Nanobody design against L-2-amino-thiazoline-4-carboxylic acid hydrolase

The surface covered by this nanobody (VHH) lay mostly on helices of the target, L-2-amino-thiazoline-4-carboxylic acid hydrolase from Eubacteriales. It also took in a few strand and loop residues, and it mixed aromatic and aliphatic side chains with charged and polar ones.

Target sequence: MKEYDPEKMISDSRFSVLFADSDKAMQEKVLSRIDRLVSDNRPYADDKNYGFLCNLFTSLAFVFSYEERGRTREESIAIVRNAMYDFVKPQINTMKKLSRLPVFVPFLKVYMPIKIRKTAGYGWNVELPQAPKNTFSMITHDCIFDQLFRKYGIPELTAVFCHIDDIIYDSLPGADFVYTQQIGNGGSCCDYSFVRK

Starting nanobody: EVQLVESGGGLVQPGGSLRLSCAASGFFFIFYAMSWVRQAPGKGLEWIGRINIAGVTSYNPSLKSLVTISRDNSKNTLYLQMNSLRAEDTATYYCARNHDLGFRGEDFDFDYWGQGTTVTVSS

Computed backbone of the complex, before any changes:
């Protein structure tokens, strides 16, 4: 059984810097909220979803803790969004470089089925459709970010997490990242494709 | 076949320094995050830290001041620099491969492990 320790979950999340820069009272609130979120959502806290829940629960914990201190919903989401954007900035240039490699799309076609089998636990429904040689496609029909953010009354966070995919993949020089729907923007799925240029 | 081979272990005096290496083969190293993990005699596994595909590191807070993780993608090699070593740092040190290239979250599960290299800190 995967252990869900709040301190380790924060260190494994995109929020470790935000947490370290927070005062001790905020740190205690965030840790306490993560612990409760884990215990309240046991089907999701399975052997697979750990990495997703590190970011999902820590984002919820920060938003609600900021609101408890008197910030508006919008201010609280903006702090969480900015922390995630800052975390992923170094990945943008690395991903651009990797996308230029001829093996980039072939690699995704081998790697992503393995990753999905190992990490998409309870609540996920992911389809890997047949695609042309130069294309990797992945369709997410059910997403735990959508499910849990709706459960906690903050569905707008789903869009924040979906937008991170755009930030990382939208400007790749070696592959086009394309979709027609995104769950965070009202779609029924995320129908992602990477098409080699 | 995925292979991870640690080296650089040995006997070192307290206060000393040691650099461990992990040679990777059989996969595209540049697409993976990598971790160091250790196991002291009679103890459970202890995560030391991780370096992602962009070179960003994360550390176990209790070890942060003692260790530095780096990678050389041109040599398919992961490194662990350890300083100010103490008797409690005596352990077998393993490198492990993480899934980090994901679309909605980071994957911190280890799917392949090396055989380990033993570090003994003793006067």
């Amino acid at each position: 059984m995967k252990e869900y320790d709040p301190e380790k979950m924060i260190s494994d999340s995109r929020f470790s810097v935000l947490f370290a820069d927070s005062d001790k009272a905020m740190q205690e609130k965030v840790l306490s909220r993560i612990d409760r979120l884990v215990s309240d959502n046991r089907p999701y806290a399975d052997d697979k979803n750990y990495g997703f829940l590190c970011n999902l629960f820590t984002s919820l914990a920060f938003v609600f803790s900021y609101e408890e201190r008197g910030r508006t919903r919008e201010e609280s989401i903006a702090i969480v969004r900015n922390a995630m954007y800052d975390f992923v900035k170094p990945q943008i240039n690395t991903m651009k470089k990797l996308s230029r490699l001829p093996v980039f799309v072939p690699f995704l076609k081998v790697y992503m089925p393995i990753k999905i089998r190992k990490t998409a636990g309870y609540g996920w429904n992911v389809e890997l459709p047949q695609a042309p040689k130069n294309t990797f496609s992945m369709i997410t029909h059910d997403c735990i970010f959508d499910q849990l953010f709706r459960k906690y009354g903050i569905p707008e966070l789903t869009a924040v997490f979906c937008h991170i995919d755009d930030i990382i993949y939208d400007s790749l020089p070696g592959a086009d990242f394309v979709y027609t729907q995104q769950i965070g923007n009202g779609g029924s799925c995320c129908d992602y494709s990477f098409v080699r240029k | 076949e995925v292979q991870l081979v640690e080296s650089g272990g040995g006997l070192v005096q307290p206060g000393g320094s040691l650099r461990l290496s992990c040679a990777a083969s059989g996969f595209f190293f540049i697409f993976y995050a990598m971790s160091w993990v250790r196991q002291a005699p009679g103890k459970g596994l202890e995560w030391i830290g991780r370096i992602n595909i962009a070179g960003v590191t994360s550390y176990n807070p209790s070890l942060k001041s003692l260790v530095t993780i780096s990678r050389d993608n041109s040599k398919n090699t992961l490194y662990l620099q350890m300083n100010s070593l103490r008797a409690e740092d005596t352990a077998t040190y393993y490198c492990a491969r993480n899934h980090d290239l994901g679309f909605r979250g980071e994957d911190f599960d280890f799917d392949y492990w090396g055989q380990g290299t033993t570090v003994t800190v003793s006067s």

All structures and binding outcomes described here were computed, not measured. Residues are numbered sequentially along each chain, without an antibody numbering scheme.

In the starting model, the binder's CDR1 rested on target L98, V103, F104, F107 and Y111. CDR2 met target D12, P90, Q91 and T94, while CDR3 reached as far as target M138, F145 and Y169. Each mutant was made from the current lead, meaning the best design up to that point, and compared with it.

Mutant 1 combined Y32F in CDR1 with D100G in CDR3. Binder Y32 had rested against target F107 and Y111, while D100 had only grazed target Q91 and Y111. Upon these mutations, the complex was predicted to form far more readily, and the mutant became the current lead. F32 kept the same aromatic partners, and the backbone of G100 hydrogen-bonded to target Y111 and K115. Nearby contacts rearranged, with binder H99 trading target Y111 for T119. Glycine may have let the loop approach the helix more closely, although neither mutation was tested alone.

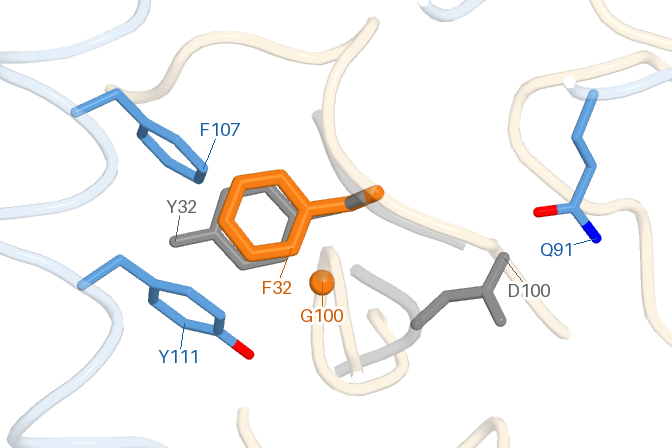
Y32F and D100G, with old side chains in gray, new ones in orange, and target Q91, F107 and Y111 in blue. Only one of the repeated predictions is pictured each time, with dashes for its possible hydrogen bonds; some don't hold up in repeat predictions, and the text doesn't count them.

Mutant 2 carried F103V in CDR3, where the phenylalanine had contacted target M112, M138, D165, Y169, Y192 and F194. Set against the current lead, it was a stronger predicted binder and replaced it, so Y32F, D100G and F103V were all carried forward. The valine retained only target M138 and Y192, and binder L101 lost a backbone hydrogen bond to target K115. The contacts alone did not explain the gain, but a compact hydrophobic residue may have fitted with less strain.

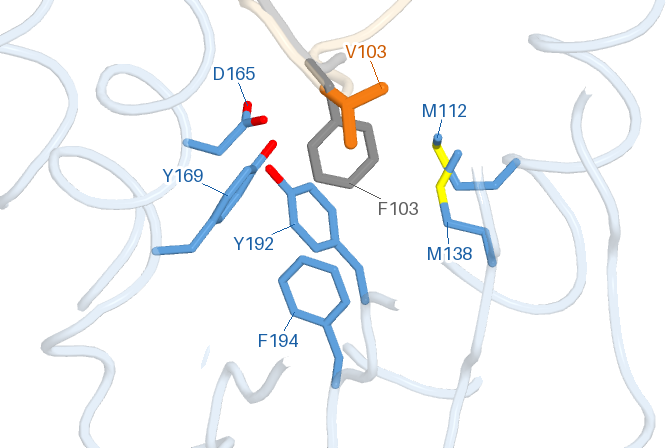
F103V among target M112, M138, D165, Y169, Y192 and F194.

Mutant 3 paired F32V in CDR1 with R97L in CDR3. Binder F32 had lain against target F107 and Y111, and R97 had brushed that same tyrosine. In the prediction, the change seemed to hurt greatly, and the lead was kept. No reliable bound structure emerged. Valine may have been too short to reach the target's rings, or the arginine may have supported the shape of CDR3.

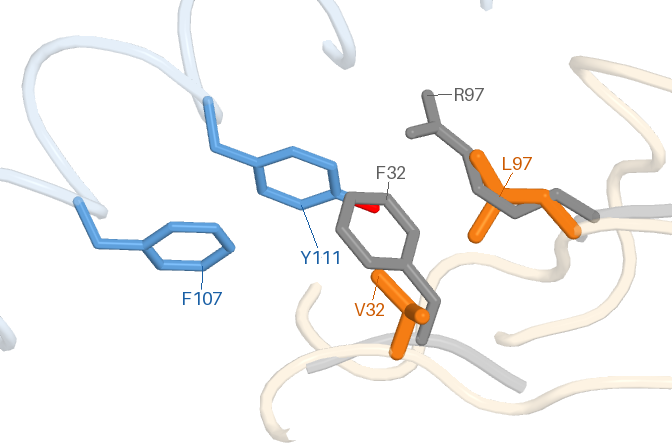
F32V and R97L with target F107 and Y111.

Mutant 4 combined F28S in CDR1 with E106F in CDR3. Binder F28 had touched target V103, and E106 had lain against target Q91 and hydrogen-bonded to it. Predicted binding strength seemed far lower than for the current lead. The binder could not be placed with confidence. The mutations removed both a hydrophobic ring and a hydrogen-bonding group, and either loss could have been responsible.

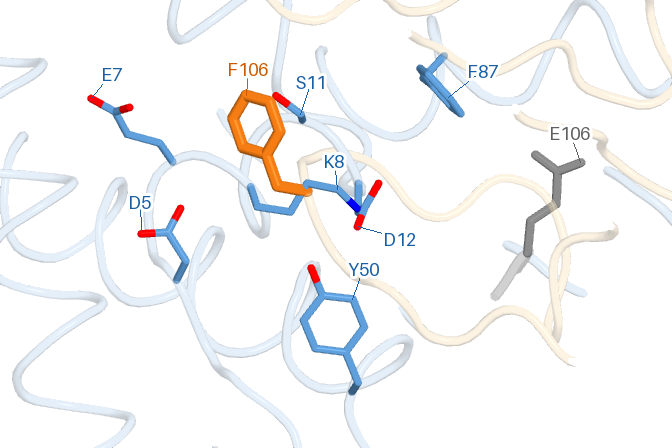
E106F laid onto the earlier design's pose, near target K8, S11, D12, Y50 and F87.

Mutant 5 introduced G105H and D109E into CDR3. Binder G105 had skimmed target R14, K115, I164 and D165, while D109 had formed a salt bridge with target K2 and leaned on target Y50. Upon these mutations, the modelled complex formed far less readily. H105 met target F52, but E109 found no stable partner, and binder G102 lost its backbone hydrogen bond to target Y169. Either added bulk in the loop or the longer acidic side chain may have disturbed the fit.

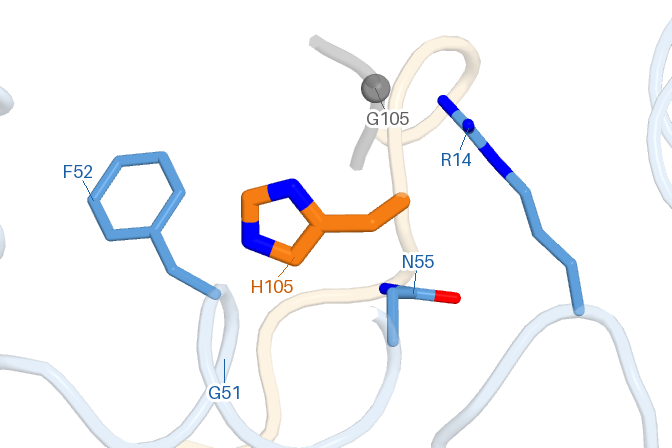
G105H with target R14, G51, F52 and N55.

Mutant 6 joined F32Y in CDR1 to R104S in CDR3. Binder F32 had contacted target F107 and Y111. R104 had made a salt bridge with target D165, backbone hydrogen bonds to target R14 and D165, and contact with target F145. Set against the current lead, this variant was a much weaker predicted binder. The nanobody shifted, Y32 kept only target F107, and S104 kept only the backbone bond to target R14. Losing the salt bridge was a plausible cause, though the restored tyrosine hydroxyl could have contributed.

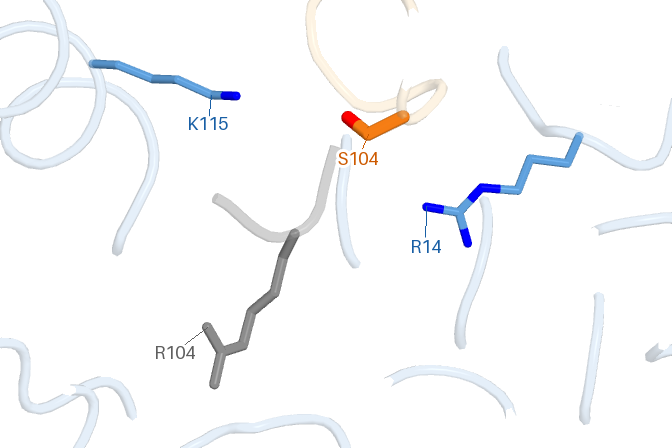
R104S with target R14 and K115, the old binder laid onto the new pose.

Mutant 7 carried N52R in CDR2, where the asparagine had made only glancing contact with target Q91. The change seemed to hurt predicted binding severely. No dependable pose was found, so contacts offered no explanation. A long, charged side chain may have lacked room at this position.

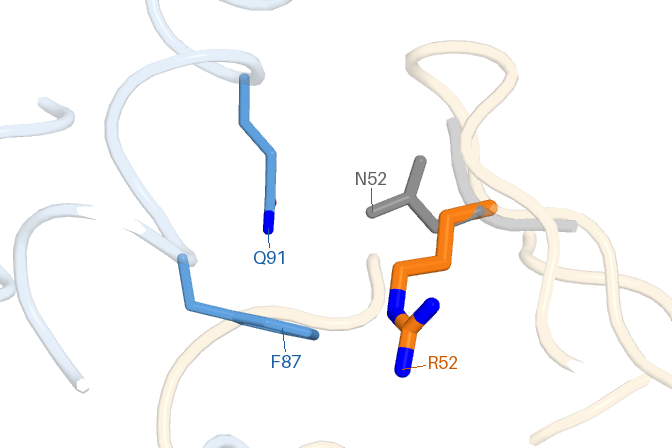
N52R beside target F87 and Q91.

Mutant 8 carried E106R, reversing the charge of the CDR3 residue that had hydrogen-bonded to target Q91. Computed binding strength seemed far lower than for the current lead, and the bound arrangement was uncertain. Arginine probably could not replace glutamate as a hydrogen-bond acceptor, a limitation shared by the phenylalanine of mutant 4.

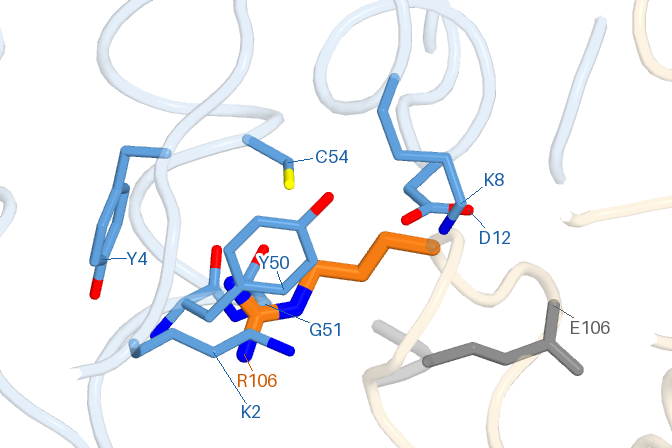
E106R laid onto the earlier design's pose, near target K2, Y4, K8, D12 and Y50.

Mutant 9 carried E106T, putting a short, neutral residue in place of the glutamate that had engaged target Q91. Upon this mutation, the complex was predicted to form far less readily. T106 sat against target G51 and F52 instead, and binder W47 lost contact with target S11. Together with the other replacements here, this suggested that the site needed glutamate's reach, its charge or both.

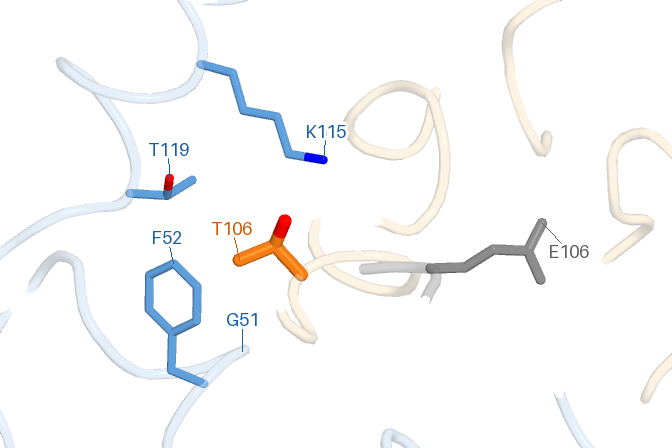
E106T with target G51, F52, K115 and T119, the old binder laid onto the new pose.

Mutant 10 replaced two CDR3 glycines through G100D and G105F. The backbone of binder G100 had bonded to target Y111 and K115, while G105 had lightly touched target R14, K115, I164 and D165. Against the current lead, the variant was modelled as a far weaker binder. In a shifted pose, D100 formed a salt bridge with target K115, and F105 met target F87 and made a backbone hydrogen bond to target N55. These gains apparently did not make up for disturbing a loop shape that may have depended on either glycine.

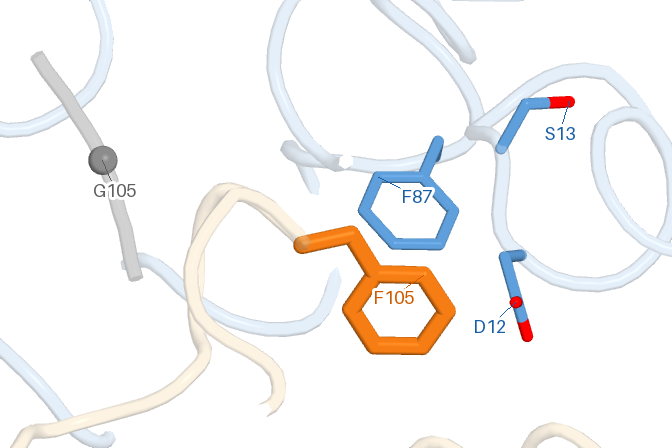
G105F with target D12, S13 and F87, the old binder laid onto the new pose.

Mutant 11 carried D107N in CDR3, where the aspartate had made faint contact with target K48, G51, K115 and T119. The change seemed to hurt greatly in the model. N107 settled against target D12, binder G102 lost its bond to target Y169, and binder V103 left target M138 and Y192. Since the two side chains are similar in size, the negative charge may have helped position the loop near the target's lysines.

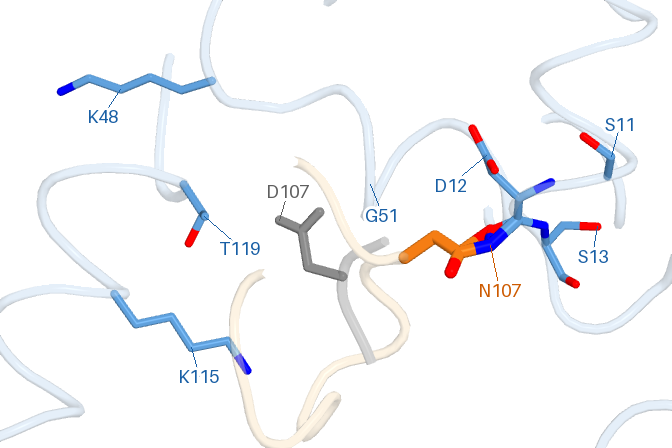
D107N with target S11, D12, S13, K48, G51, K115 and T119.

Mutant 12 combined R104N and D111N in CDR3. Binder R104 had engaged target R14, F145 and D165, whereas D111 had just reached target Y111 and K118. Predicted binding strength seemed far below that of the current lead. The pose moved, with N104 hydrogen-bonding to target R14 and N111 still brushing target Y111. Backbone bonds from binder G100 to target K115 and from binder G102 to target Y169 disappeared. The missing arginine was again a likely cause, though its effect could not be separated from that of D111N.

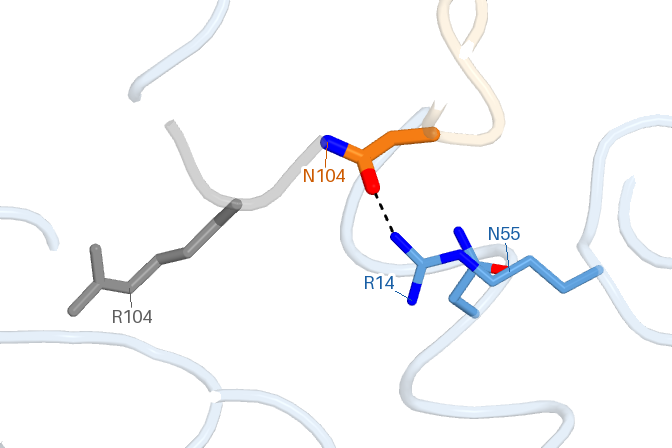
R104N with target R14 and N55, the old binder laid onto the new pose.

Mutant 13 carried R104S alone, removing the side chain that had paired with target D165 and rested on target F145. Set against the current lead, it was a far weaker predicted binder. The nanobody shifted, S104 merely grazed target R14, N55 and K115, and binder W47 left target K8 and S11. This mutation was thus enough for a large loss without the F32Y of mutant 6, suggesting that the arginine anchored CDR3.

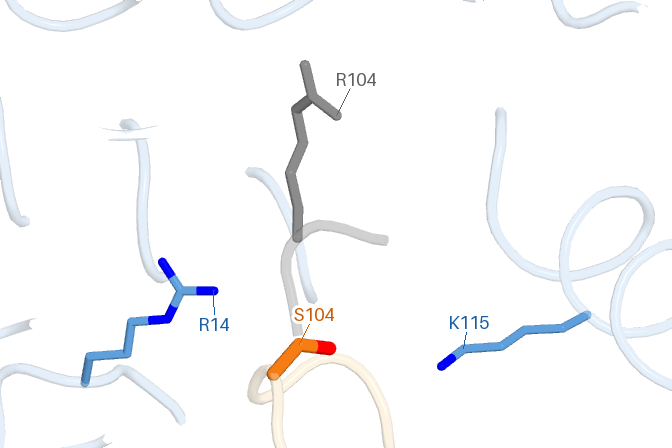
R104S beside target R14 and K115, with the old binder overlaid on the new pose.

Mutant 14 carried H99I in CDR3, where the histidine had lain against target K118 and T119. The change seemed to hurt predicted binding, and the lead stayed in place. In an altered pose, I99 kept target T119 and made a backbone hydrogen bond to target Y111. CDR2 gained contacts, but binder G100 lost its backbone bonds to target Y111 and K115. The branched side chain may have pulled the neighboring backbone out of position.

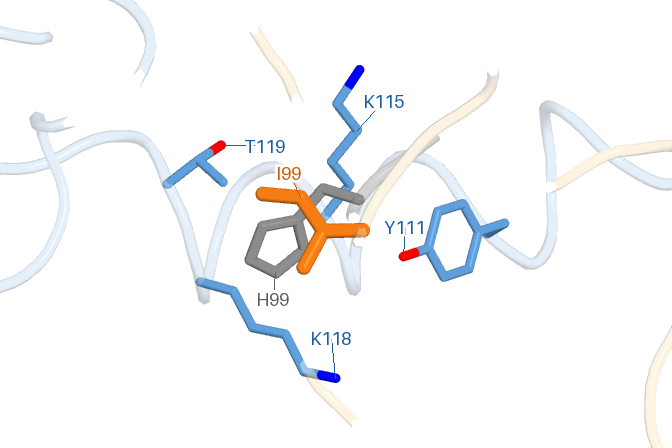
H99I with target Y111, K115, K118 and T119.

Mutant 15 carried G100R, at the CDR3 glycine whose backbone had bonded to target Y111 and K115. Modelled binding strength seemed far lower than for the current lead, and no convincing complex was obtained. Along with the aspartate-containing designs, this suggested that a sizeable side chain of either charge hindered close approach to the helix.

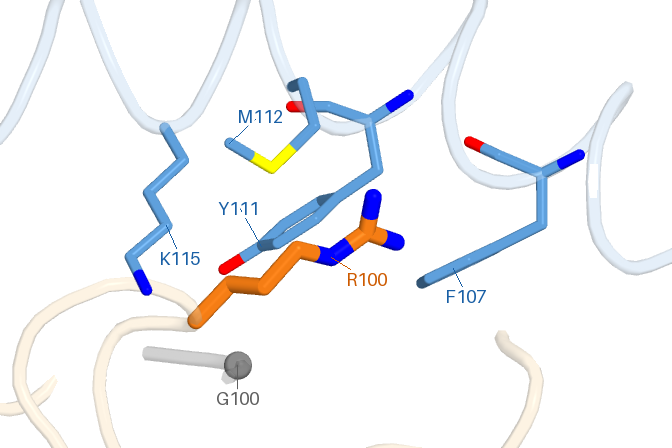
G100R laid onto the earlier design's pose, with target F107, Y111, M112 and K115.

Mutant 16 paired F31Y in CDR1 with F110L in CDR3. Binder F31 had nestled among target L98, F104 and F107, while F110 had scarcely reached target K8. Upon these mutations, the complex was predicted to form far less readily. Its geometry remained unresolved. A hydroxyl may have suited the hydrophobic patch poorly, or F110 may have braced the binder's own loop.

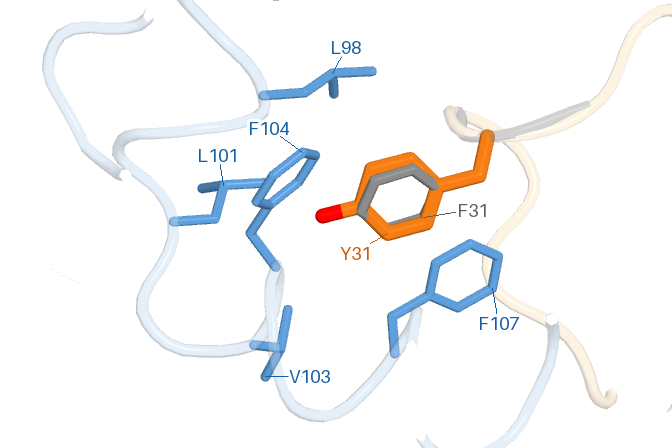
F31Y laid onto the earlier design's pose, with target L98, L101, V103, F104 and F107.

Mutant 17 combined F31L in CDR1 with V103K in CDR3. Binder F31 had contacted target L98, F104 and F107, and binder V103 had sat against target M138 and Y192. Compared with the current lead, the variant was expected to be a much weaker binder and was not kept. It yielded no trustworthy pose. Placing a charge at a largely hydrophobic site was probably costly, though leucine may also have filled the CDR1 contact less well.

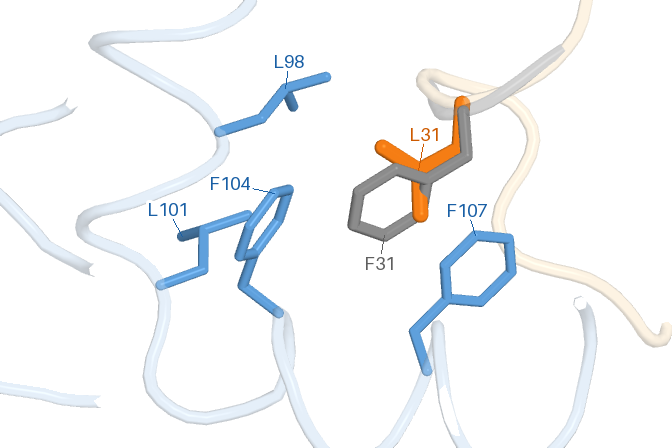
F31L laid onto the earlier design's pose, with target L98, L101, F104 and F107.

The best design overall was mutant 2, which carried Y32F, D100G and F103V. It was predicted to bind far better than the starting nanobody, and its interface was modelled with confidence.

Final sequence: EVQLVESGGGLVQPGGSLRLSCAASGFFFIFFAMSWVRQAPGKGLEWIGRINIAGVTSYNPSLKSLVTISRDNSKNTLYLQMNSLRAEDTATYYCARNHGLGVRGEDFDFDYWGQGTTVTVSS

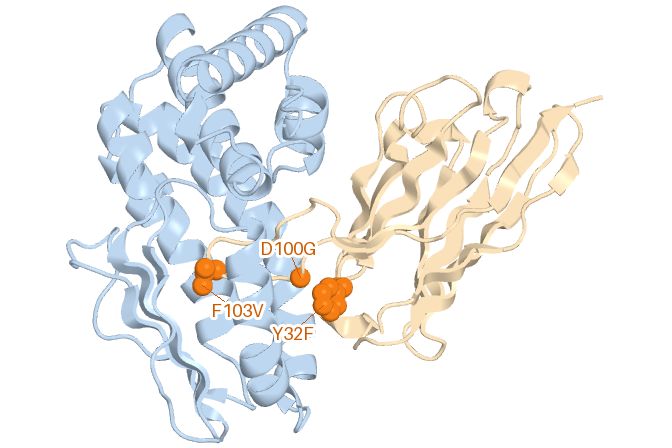
The whole final complex, with the target in pale blue, the binder in pale orange and side chains that differ from the start as orange spheres.

The predictions favored a CDR3 that lay close enough to bond through its backbone, with binder G100 meeting target Y111 and K115, and binder G102 meeting target Y169. Single mutations supported a compact hydrophobic valine at binder position 103 against target M138 and Y192, arginine at 104 for target D165 and F145, and glutamate at 106 for target Q91. They also favored the binder's histidine at 99, aspartate at 107 and asparagine at 52 over the one alternative tried at each.

In CDR1, the favored design set phenylalanines at 31 and 32 against the patch formed by target L98, F104, F107 and Y111, although the evidence came only from paired mutations. It also kept salt bridges from binder R50 to target D12 and from binder D109 to target K2, neither of which was tested in isolation.

The predictions argued against removing the charges at binder positions 104, 106 and 107 or enlarging G100. Less directly, they argued against bulk at 105 and a charge at 103. Light contact was no sign that a residue was free to change, since replacing binder N52 or D107 alone caused a large predicted loss.